The target is a DUF3263 domain-containing protein from Actinomycetes.

Target sequence: MALSQLDLAVLAVERRTFRRRGEKEQAVRDELDLSATRYYQRLNALLDDPEALAADPVLVGRLRRLRDERTAGRDLDVGPAPRGQRDDRQDPPG

Starting nanobody binder: EVQLVESGGGLVQAGGSLRLSCAASGRTFSIAAMGWFRQAPGKERTFVARILFKNSLTYYADSVKGRFTISRDNAKNTVYLQMNSLKPEDTAIYYCAARDRGTPNREYGYWGQGTQVTVSS

Here is the predicted structure of the unmutated complex.
Amino acid sequence: MALSQLDLAVLAVERRTFRRRGEKEQAVRDELDLSATRYYQRLNALLDDPEALAADPVLVGRLRRLRDERTAGRDLDVGPAPRGQRDDRQDPPG
Amino acid sequence: EVQLVESGGGLVQAGGSLRLSCAASGRTFSIAAMGWFRQAPGKERTFVARILFKNSLTYYADSVKGRFTISRDNAKNTVYLQMNSLKPEDTAIYYCAARDRGTPNREYGYWGQGTQVTVSS
């Protein structure tokens, strides 16, 4: 299956460098209209999509490795959104 | 301020198509998103579709995915809703709405007057 417009936008966000804590999550909210929780849920699912790997093998490969290292208990610069009961009510649709 | 004017509503048979238009005027440079909502008699207004102005990302309610398409004319401040494969349950007043850059992402501060869509079986 081809990647959706939103999937491509998520990959584009992951290609960017964010210098400050929270800057990425603010950009996601402002540019994609997604809560951090929904964004990271989407990203995690996208990383397992063969079409995402085909579209950007270097990026997706690196992100998969970072995810695997976090599951093994290592600290990573690319962390998930805080888990919990945040802004899940803000995700599309409306 | 921003004014929104809908057009294109009407009566159509089930399975048919309609195209709604929403023309925005006034201080349109601050618009971050525009969308469509609908309200059947006695029901709450519900989300149908929206388009983000920065990147043209679109979002749809599950009940209309694959049948409705929201789009924007970049040369005009106009947003469209192409509605295909219409069903009687799509019968409602359809409202265009716009959201400013500085408002919460679910708040729409500008609303049109609504246009009636009636789908007969």
């Amino acid at each position: 299956m081809a990647l959706s417009q939103l999937d491509l936008a998520v990959l584009a966000v992951e290609r960017r460098t964010f210098r400050r804590r929270g800057e990425k999550e603010q950009a996601v909210r402002d540019e994609l209209d997604l809560s951090a929780t929904r964004y990271y849920q989407r990203l995690n699912a996208l990383l397992d999509d063969p079409e995402a790997l085909a579209a950007d093998p270097v990026l997706v490969g690196r992100l998969r490795r970072l995810r695997d290292e976090r599951t093994a208990g290592r600290d990573l610069d690319v962390g998930p959104a805080p888990r919990g009961q945040r802004d899940d009510r803000q995700d599309p649709p409306g | 301020e921003v004014q929104l004017v809908e057009s294109g509503g009407g009566l159509v048979q089930a399975g048919g198509s309609l195209r709604l238009s929403c023309a925005a005027s006034g201080r349109t440079f601050s618009i971050a998103a525009m969308g469509w909502f609908r309200q059947a008699p006695g029901k709450e207004r519900t989300f149908v579709a929206r388009i983000l102005f920065k990147n043209s990302l679109t979002y749809y309610a599950d009940s209309v995915k694959g049948r409705f398409t929201i789009s924007r004319d970049n040369a005009k401040n106009t947003v469209y809703l192409q509605m295909n494969s219409l069903k009687p349950e799509d019968t409602a007043i359809y409202y265009c709405a716009a959201r400013d850059r500085g408002t919460p992402n679910r708040e729409y501060g500008y609303w049109g007057q609504g246009t009636q869509v009636t789908v007969s079986s």

Every structure and outcome below is a computed prediction, and none has been checked at the bench.

Where does the binder mutant L57H/N105H/R106S land relative to its parent, the starting design?

Result: Far below it in predicted binding. In the parent, Leu57 in CDR2 rests against the target's Gln5, Leu6 and Leu32. Over in CDR3, Asn105 has no lasting contact and Arg106 only grazes target Gln90. The mutant cannot be placed reliably on the target. Losing the leucine is the likeliest cause, though three simultaneous mutations leave that open.

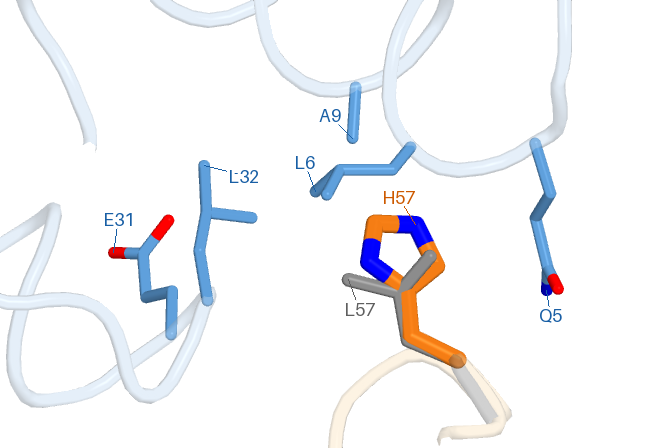
L57H laid onto the parent's pose, with the old side chain gray, the new one orange, and target residues including Gln5, Leu6 and Leu32 blue. In every panel, a dashed line is a polar contact in that particular model; the text goes by what most predictions agree on, which may be fewer bonds.

How does L57S alone alter the way the binder recognises the target?

Result: Predicted recognition worsens sharply. Serine is short and polar, a poor substitute for a leucine lying against target Leu6 and Leu32, and no convincing binding mode emerges. This small hydrophobic patch probably helps anchor CDR2.

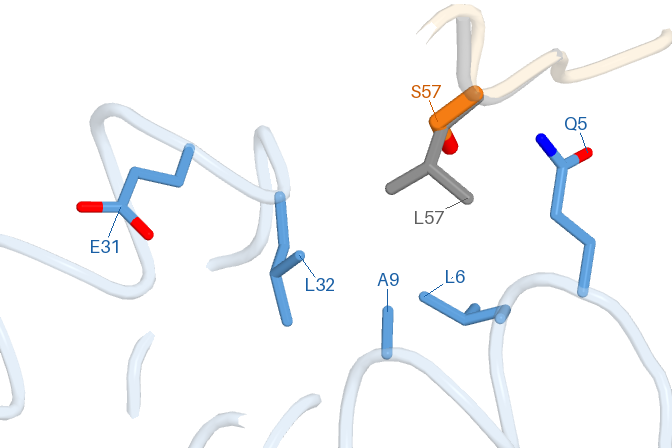
L57S on the parent's pose, near target Gln5, Leu6 and Leu32.

Is R99Y a neutral change as far as binding goes?

Result: No, it is predicted to be highly detrimental. Arg99 in the binder's CDR3 forms a salt bridge with target Asp33, as does Arg50 in CDR2. With tyrosine, the binder's position becomes uncertain. The ring offers bulk but no positive charge, which suggests that the charge pairing matters.

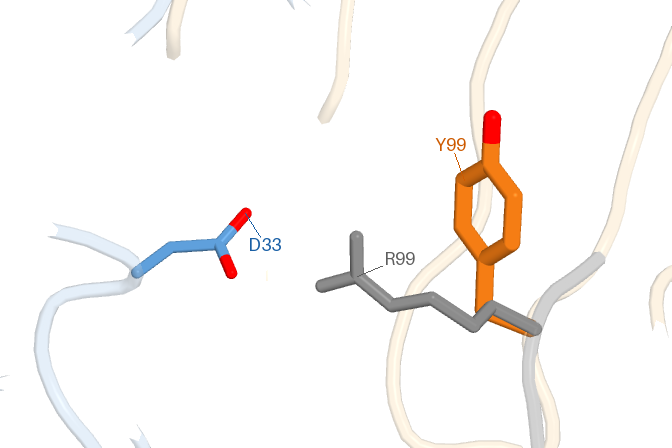
R99Y on the parent's pose, beside target Asp33.

How does the L57A mutant bind compared with the parent?

Result: It is expected to bind much more weakly. Alanine is nonpolar, yet this mutant also lacks a well-defined pose. A lone methyl group presumably cannot span target Gln5, Leu6 and Leu32 as the leucine does, so reach seems to count too.

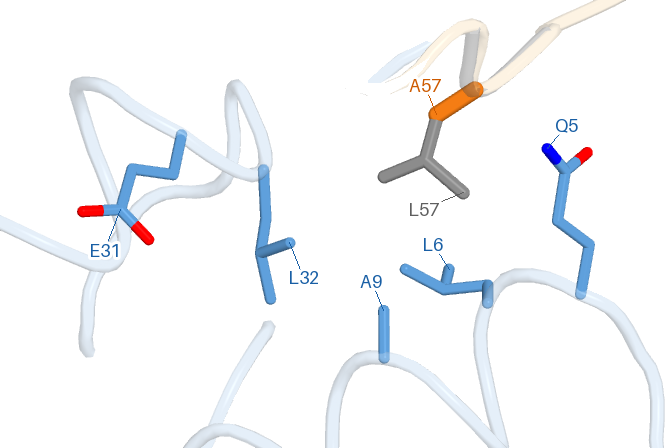
L57A on the parent's pose, with target Gln5, Leu6 and Leu32.

Is the combination L52V/K54E/Y59I deleterious to binding?

Result: Yes, severely so in the prediction. In the parent's CDR2, Leu52 touches target Leu32 and Asp33, while Lys54 forms a salt bridge with target Glu31. The binder's Tyr59 hydrogen bonds to the backbone of target Leu32 and leans on target Leu34. The mutant gives no trustworthy complex. Glutamate at position 54 could repel target Glu31, but the three effects cannot be separated here.

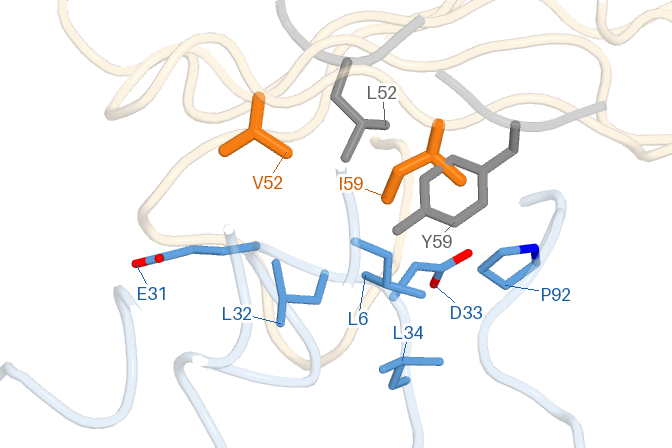
Y59I and L52V, with target residues including Glu31, Leu32, Asp33 and Leu34.

Where does the L57R mutant stand relative to the parent?

Result: Far behind it in modelled binding. Arginine has plenty of length, but the binder again finds no clear placement. Bringing a charged group up to target Leu6 and Leu32 is probably costly, so size alone does not appear to replace leucine's packing.

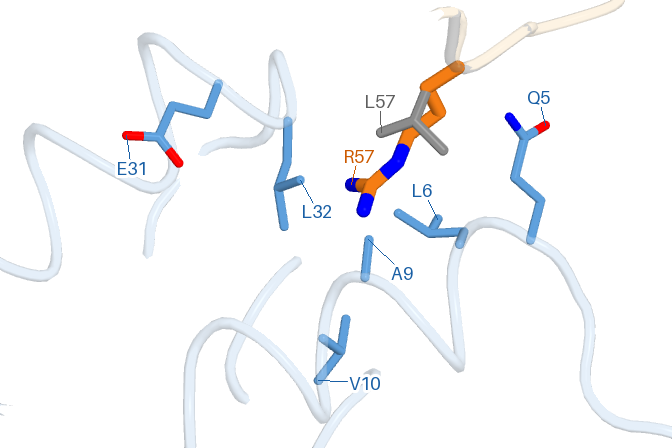
L57R on the parent's pose, near target Gln5, Leu6, Ala9, Val10 and Leu32.

Where does Y59I land when it is made by itself?

Result: Far below the parent in predicted binding. Isoleucine lacks both the hydroxyl that can bond to the backbone of target Leu32 and the ring that meets target Leu34. The mutant has no dependable pose, and either loss could be responsible. This mutation alone could account for the failure of L52V/K54E/Y59I.

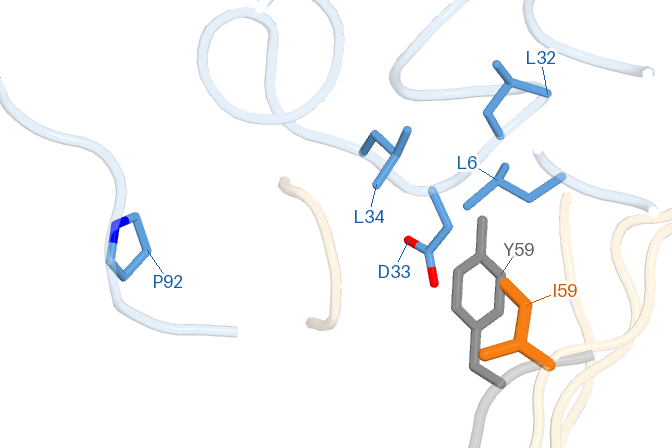
Y59I, with target residues including Leu32, Asp33 and Leu34.

How does R50Q/L57N/Y59L alter recognition of the target?

Result: Predicted recognition worsens. Glutamine cannot reproduce the salt bridge from binder Arg50 to target Asp33. Asparagine puts a polar amide where binder Leu57 met the target's leucines, and leucine at position 59 has no hydroxyl to offer the target backbone. Any of these may contribute, and the pose is too uncertain to say more.

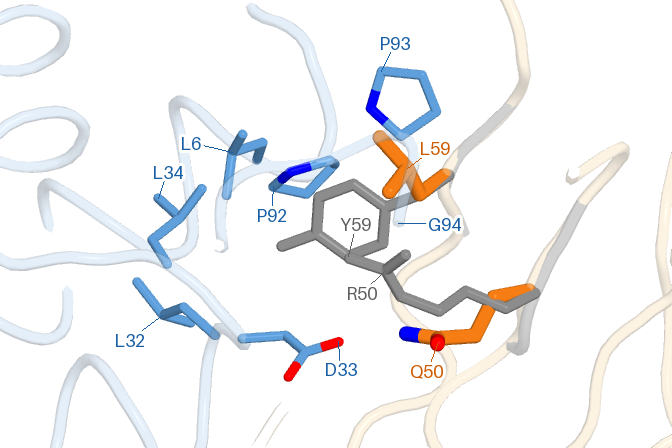
R50Q and Y59L on the parent's pose, near target Leu32, Asp33, Leu34 and Pro92.

Is K54Y/L57H/N105T neutral for binding?

Result: No, it is computed to be very harmful. The binder gives up the charge that paired Lys54 with target Glu31, along with the well-packed Leu57, while its Asn105 had no stable contact to lose. No reliable complex emerges. The single mutants at position 57 make histidine a suspect, without clearing the other changes.

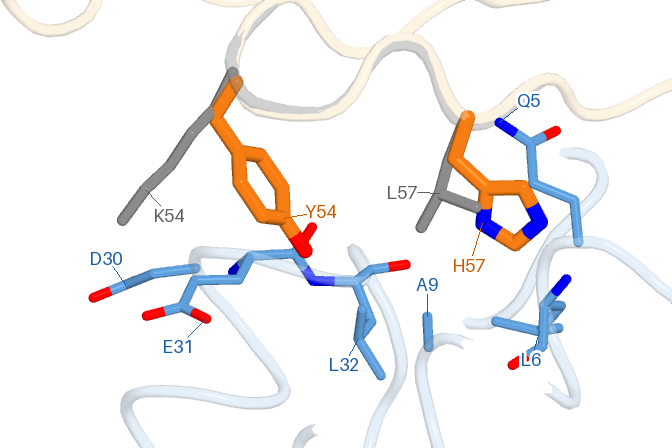
K54Y and L57H on the parent's pose, near target Gln5, Leu6, Glu31 and Leu32.

How does the P104K/N105T/R106L mutant bind compared with the parent?

Result: It is predicted to bind more tightly, and it becomes the new parent. This stretch of CDR3 previously did little beyond brushing target Gln90. Now binder Leu106 settles against target Arg29, Asp33 and Leu34, while its neighbours Lys104 and Thr105 lightly touch target Arg29.

The pose shifts as well. Binder Arg99 gains a hydrogen bond to the backbone of target Arg29, and binder Arg50 and Arg101 press against target Asp33 and Asp30, respectively. Binder Leu57 loses touch with target Leu32. The new leucine plausibly supplies a second hydrophobic anchor, but the gain belongs to the three mutations together.

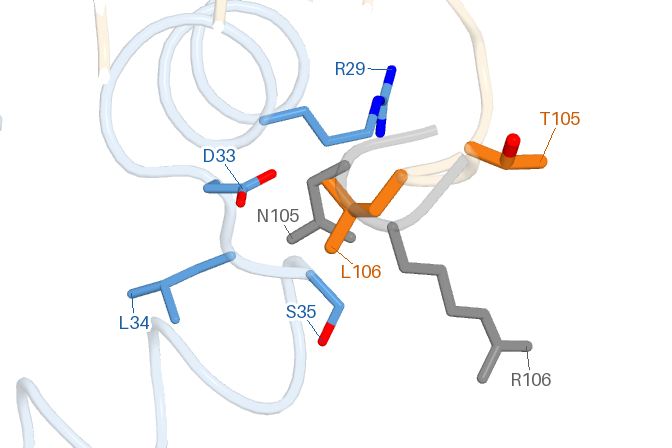
R106L and N105T, with the old binder laid onto the new pose beside target Arg29, Asp33, Leu34 and Ser35.

Is R101K deleterious to binding?

Result: No, it is predicted to be about neutral, and the parent keeps Arg101. Lysine lies against target Asp30 just as arginine does. Both are long and positively charged, so either seems to suit this spot beside an acidic residue.

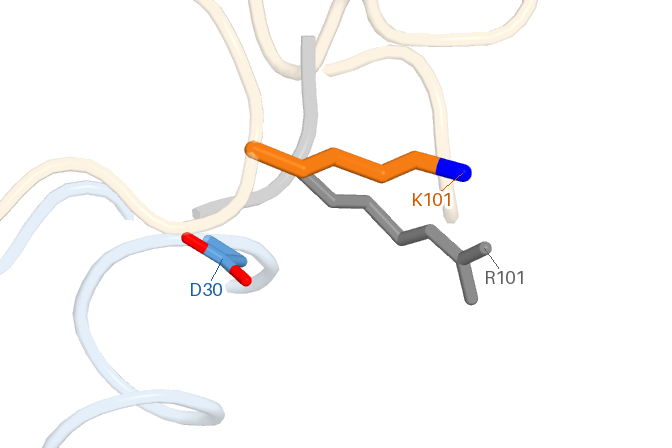
R101K beside target Asp30.

Where does the Y108R mutant stand against the parent?

Result: Far behind it in predicted binding. Tyr108 in CDR3 only skims target Asp33, and the arginine makes no persistent contact, but the binder moves. Its Arg99 loses the hydrogen bond to the backbone of target Arg29, and its Arg50 and Lys54 lose packing against target Asp33 and Glu31, respectively.

New hydrogen bonds to target Asp33 and Gln5 appear, and binder Leu57 regains target Leu32. This exchange does not readily explain so large a drop. Perhaps the tyrosine helps hold CDR3 in shape.

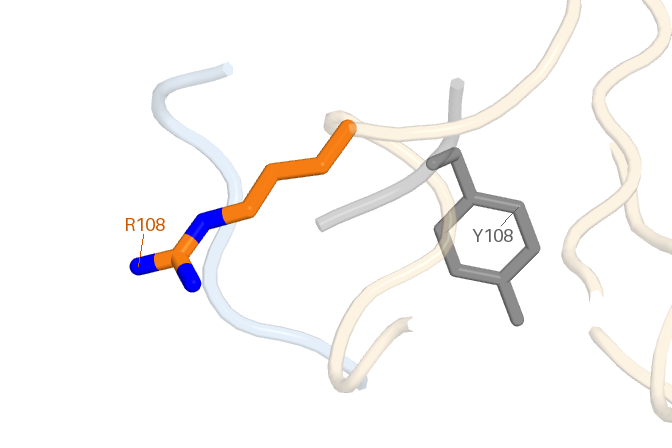
Y108R, with the old binder laid onto the new pose and no target residue close enough to draw.

Where does L57F land relative to the parent?

Result: Roughly on par in computed binding, so Leu57 stays. Phenylalanine keeps the contacts with target Gln5 and Leu6 and also reaches target Ala9, with no clear benefit. Serine, alanine and arginine were tried on an earlier parent, but the contrast suggests that this position needs a large hydrophobic side chain.

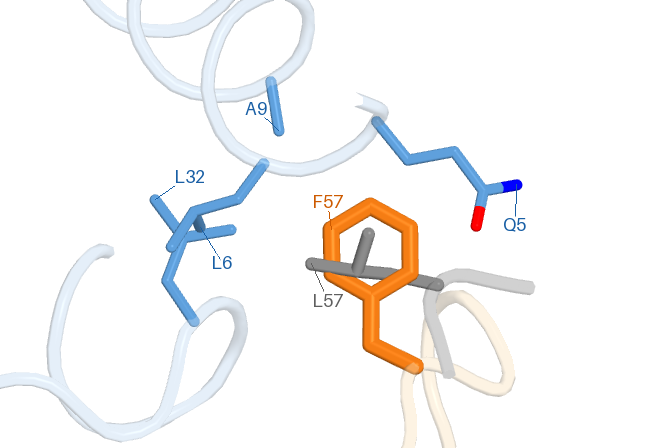
L57F, with target Gln5, Leu6, Ala9 and Leu32.

How does L52V on its own alter recognition of the target?

Result: Predicted recognition improves, and the mutation is carried forward. Leucine lay against target Leu32 and Asp33, whereas valine contacts target Glu31. Nearby, binder Arg50 gains a hydrogen bond to the backbone of target Asp33, and binder Leu57 and Tyr59 pick up packing against target Leu32 and Leu34, respectively.

The smaller side chain may let its neighbours sit closer to the target. L52V was also part of a poor triple mutant of the starting design, a reminder that a failed combination does not condemn each of its members.

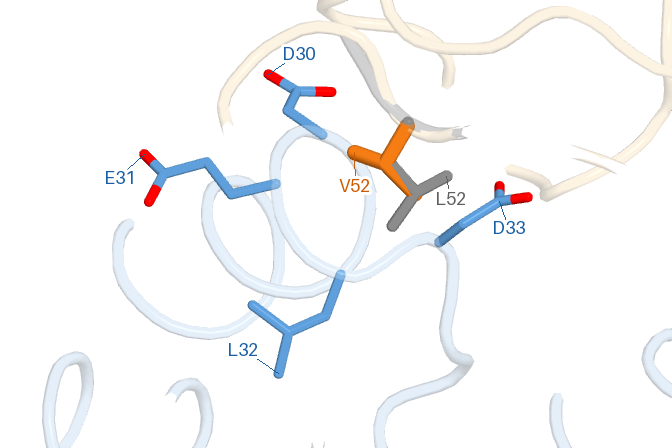
L52V, with the old binder laid onto the new pose near target Asp30, Glu31, Leu32 and Asp33.

Is L57G/G102F/L106A a neutral change for binding?

Result: No, it is predicted to be strongly detrimental. Glycine strips away the binder's Leu57 side chain, and alanine cuts back its Leu106, which in this parent touches target Arg29, Asp33, Leu34 and Ser35. Binder Gly102 hydrogen bonds through its backbone to target Asp30, an arrangement that phenylalanine might crowd. The mutant has no credible pose, and all three mutations could share the blame.

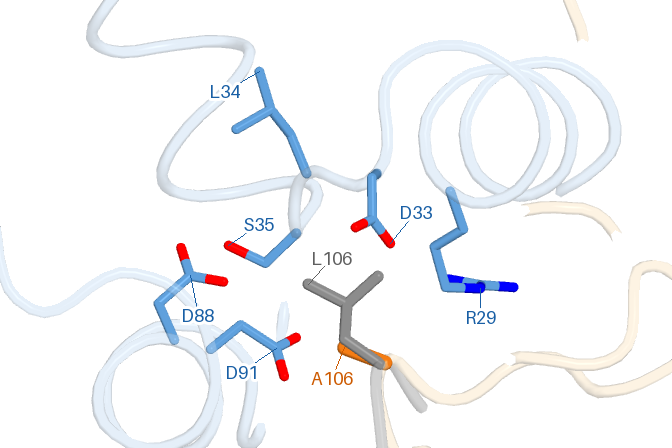
L106A on the parent's pose, near target Arg29, Asp33, Leu34 and Ser35.

How does the S56G mutant bind compared with the parent?

Result: It is expected to bind about as well, and the parent is unchanged. Ser56 in CDR2 makes a backbone hydrogen bond to target Gln5, while glycine keeps only a glancing contact. That bond apparently contributes little overall.

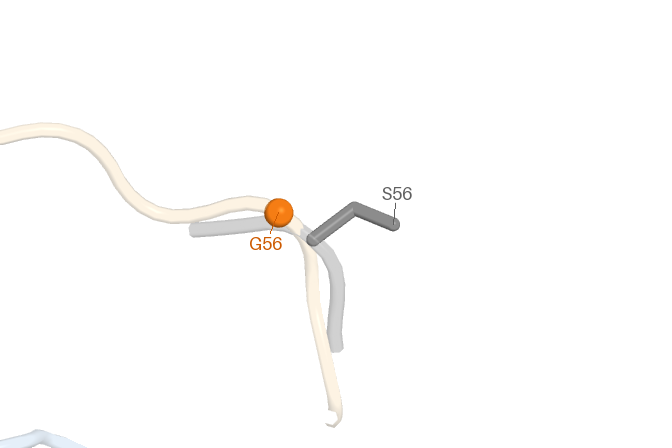
S56G, with no target residue near enough to be shown.

Is A33T deleterious to binding?

Result: No, it is predicted to be advantageous, and it is kept. Ala33 in the binder's CDR1 scarcely reaches the target's Asp33. Threonine both sits against that aspartate and hydrogen bonds to it, as suits a compact side chain bearing a hydroxyl. This seems to outweigh two losses: binder Ala32 no longer rests on target Asp30, and binder Tyr108 gives up a hydrogen bond it made to target Asp33 in the parent.

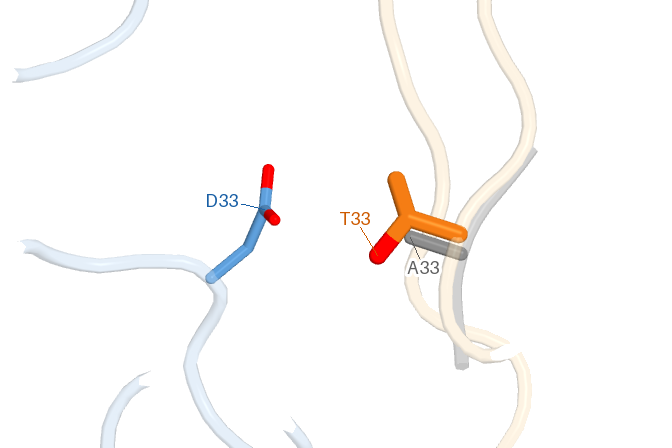
The binder's A33T mutation beside target Asp33.

The best design overall carries A33T, L52V, P104K, N105T and R106L. Its predicted binding is far better than that of the starting nanobody, although confidence in the modelled interface is only moderate.

Final sequence: EVQLVESGGGLVQAGGSLRLSCAASGRTFSIATMGWFRQAPGKERTFVARIVFKNSLTYYADSVKGRFTISRDNAKNTVYLQMNSLKPEDTAIYYCAARDRGTKTLEYGYWGQGTQVTVSS

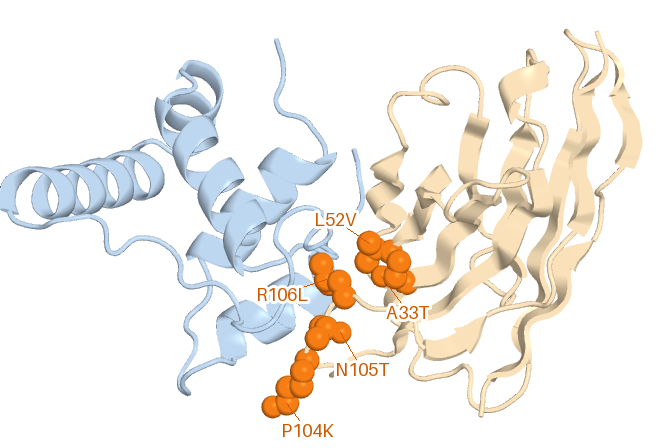
The final complex, with the target pale blue, the binder pale orange and the side chains that differ from the start as orange spheres.

So what does this target want from a binder? The predictions favour one that grips the target's stretch from Arg29 to Leu34 and surrounds its Asp33. On the binder, that means positive charges from Arg50 and Arg99 and a small hydrogen-bonding partner in Thr33. Beside target Asp30, either arginine or lysine serves at binder position 101.

Around that polar centre, the predictions favour well-fitted hydrophobic side chains on the binder. Position 57 takes leucine or phenylalanine against target Gln5 and Leu6, and position 52 does better with valine than leucine. Tyrosine at position 59 supplies both packing and a hydrogen bond to the target backbone. In CDR3, Lys104, Thr105 and Leu106 are favoured as a set, with the leucine covering target Arg29 and Asp33 through Ser35.

The same predictions argue against a small, polar or charged residue at binder position 57, and against trading Arg99 for tyrosine or Tyr59 for isoleucine. They also warn against arginine in place of the binder's Tyr108, even though that tyrosine makes little direct contact with the target.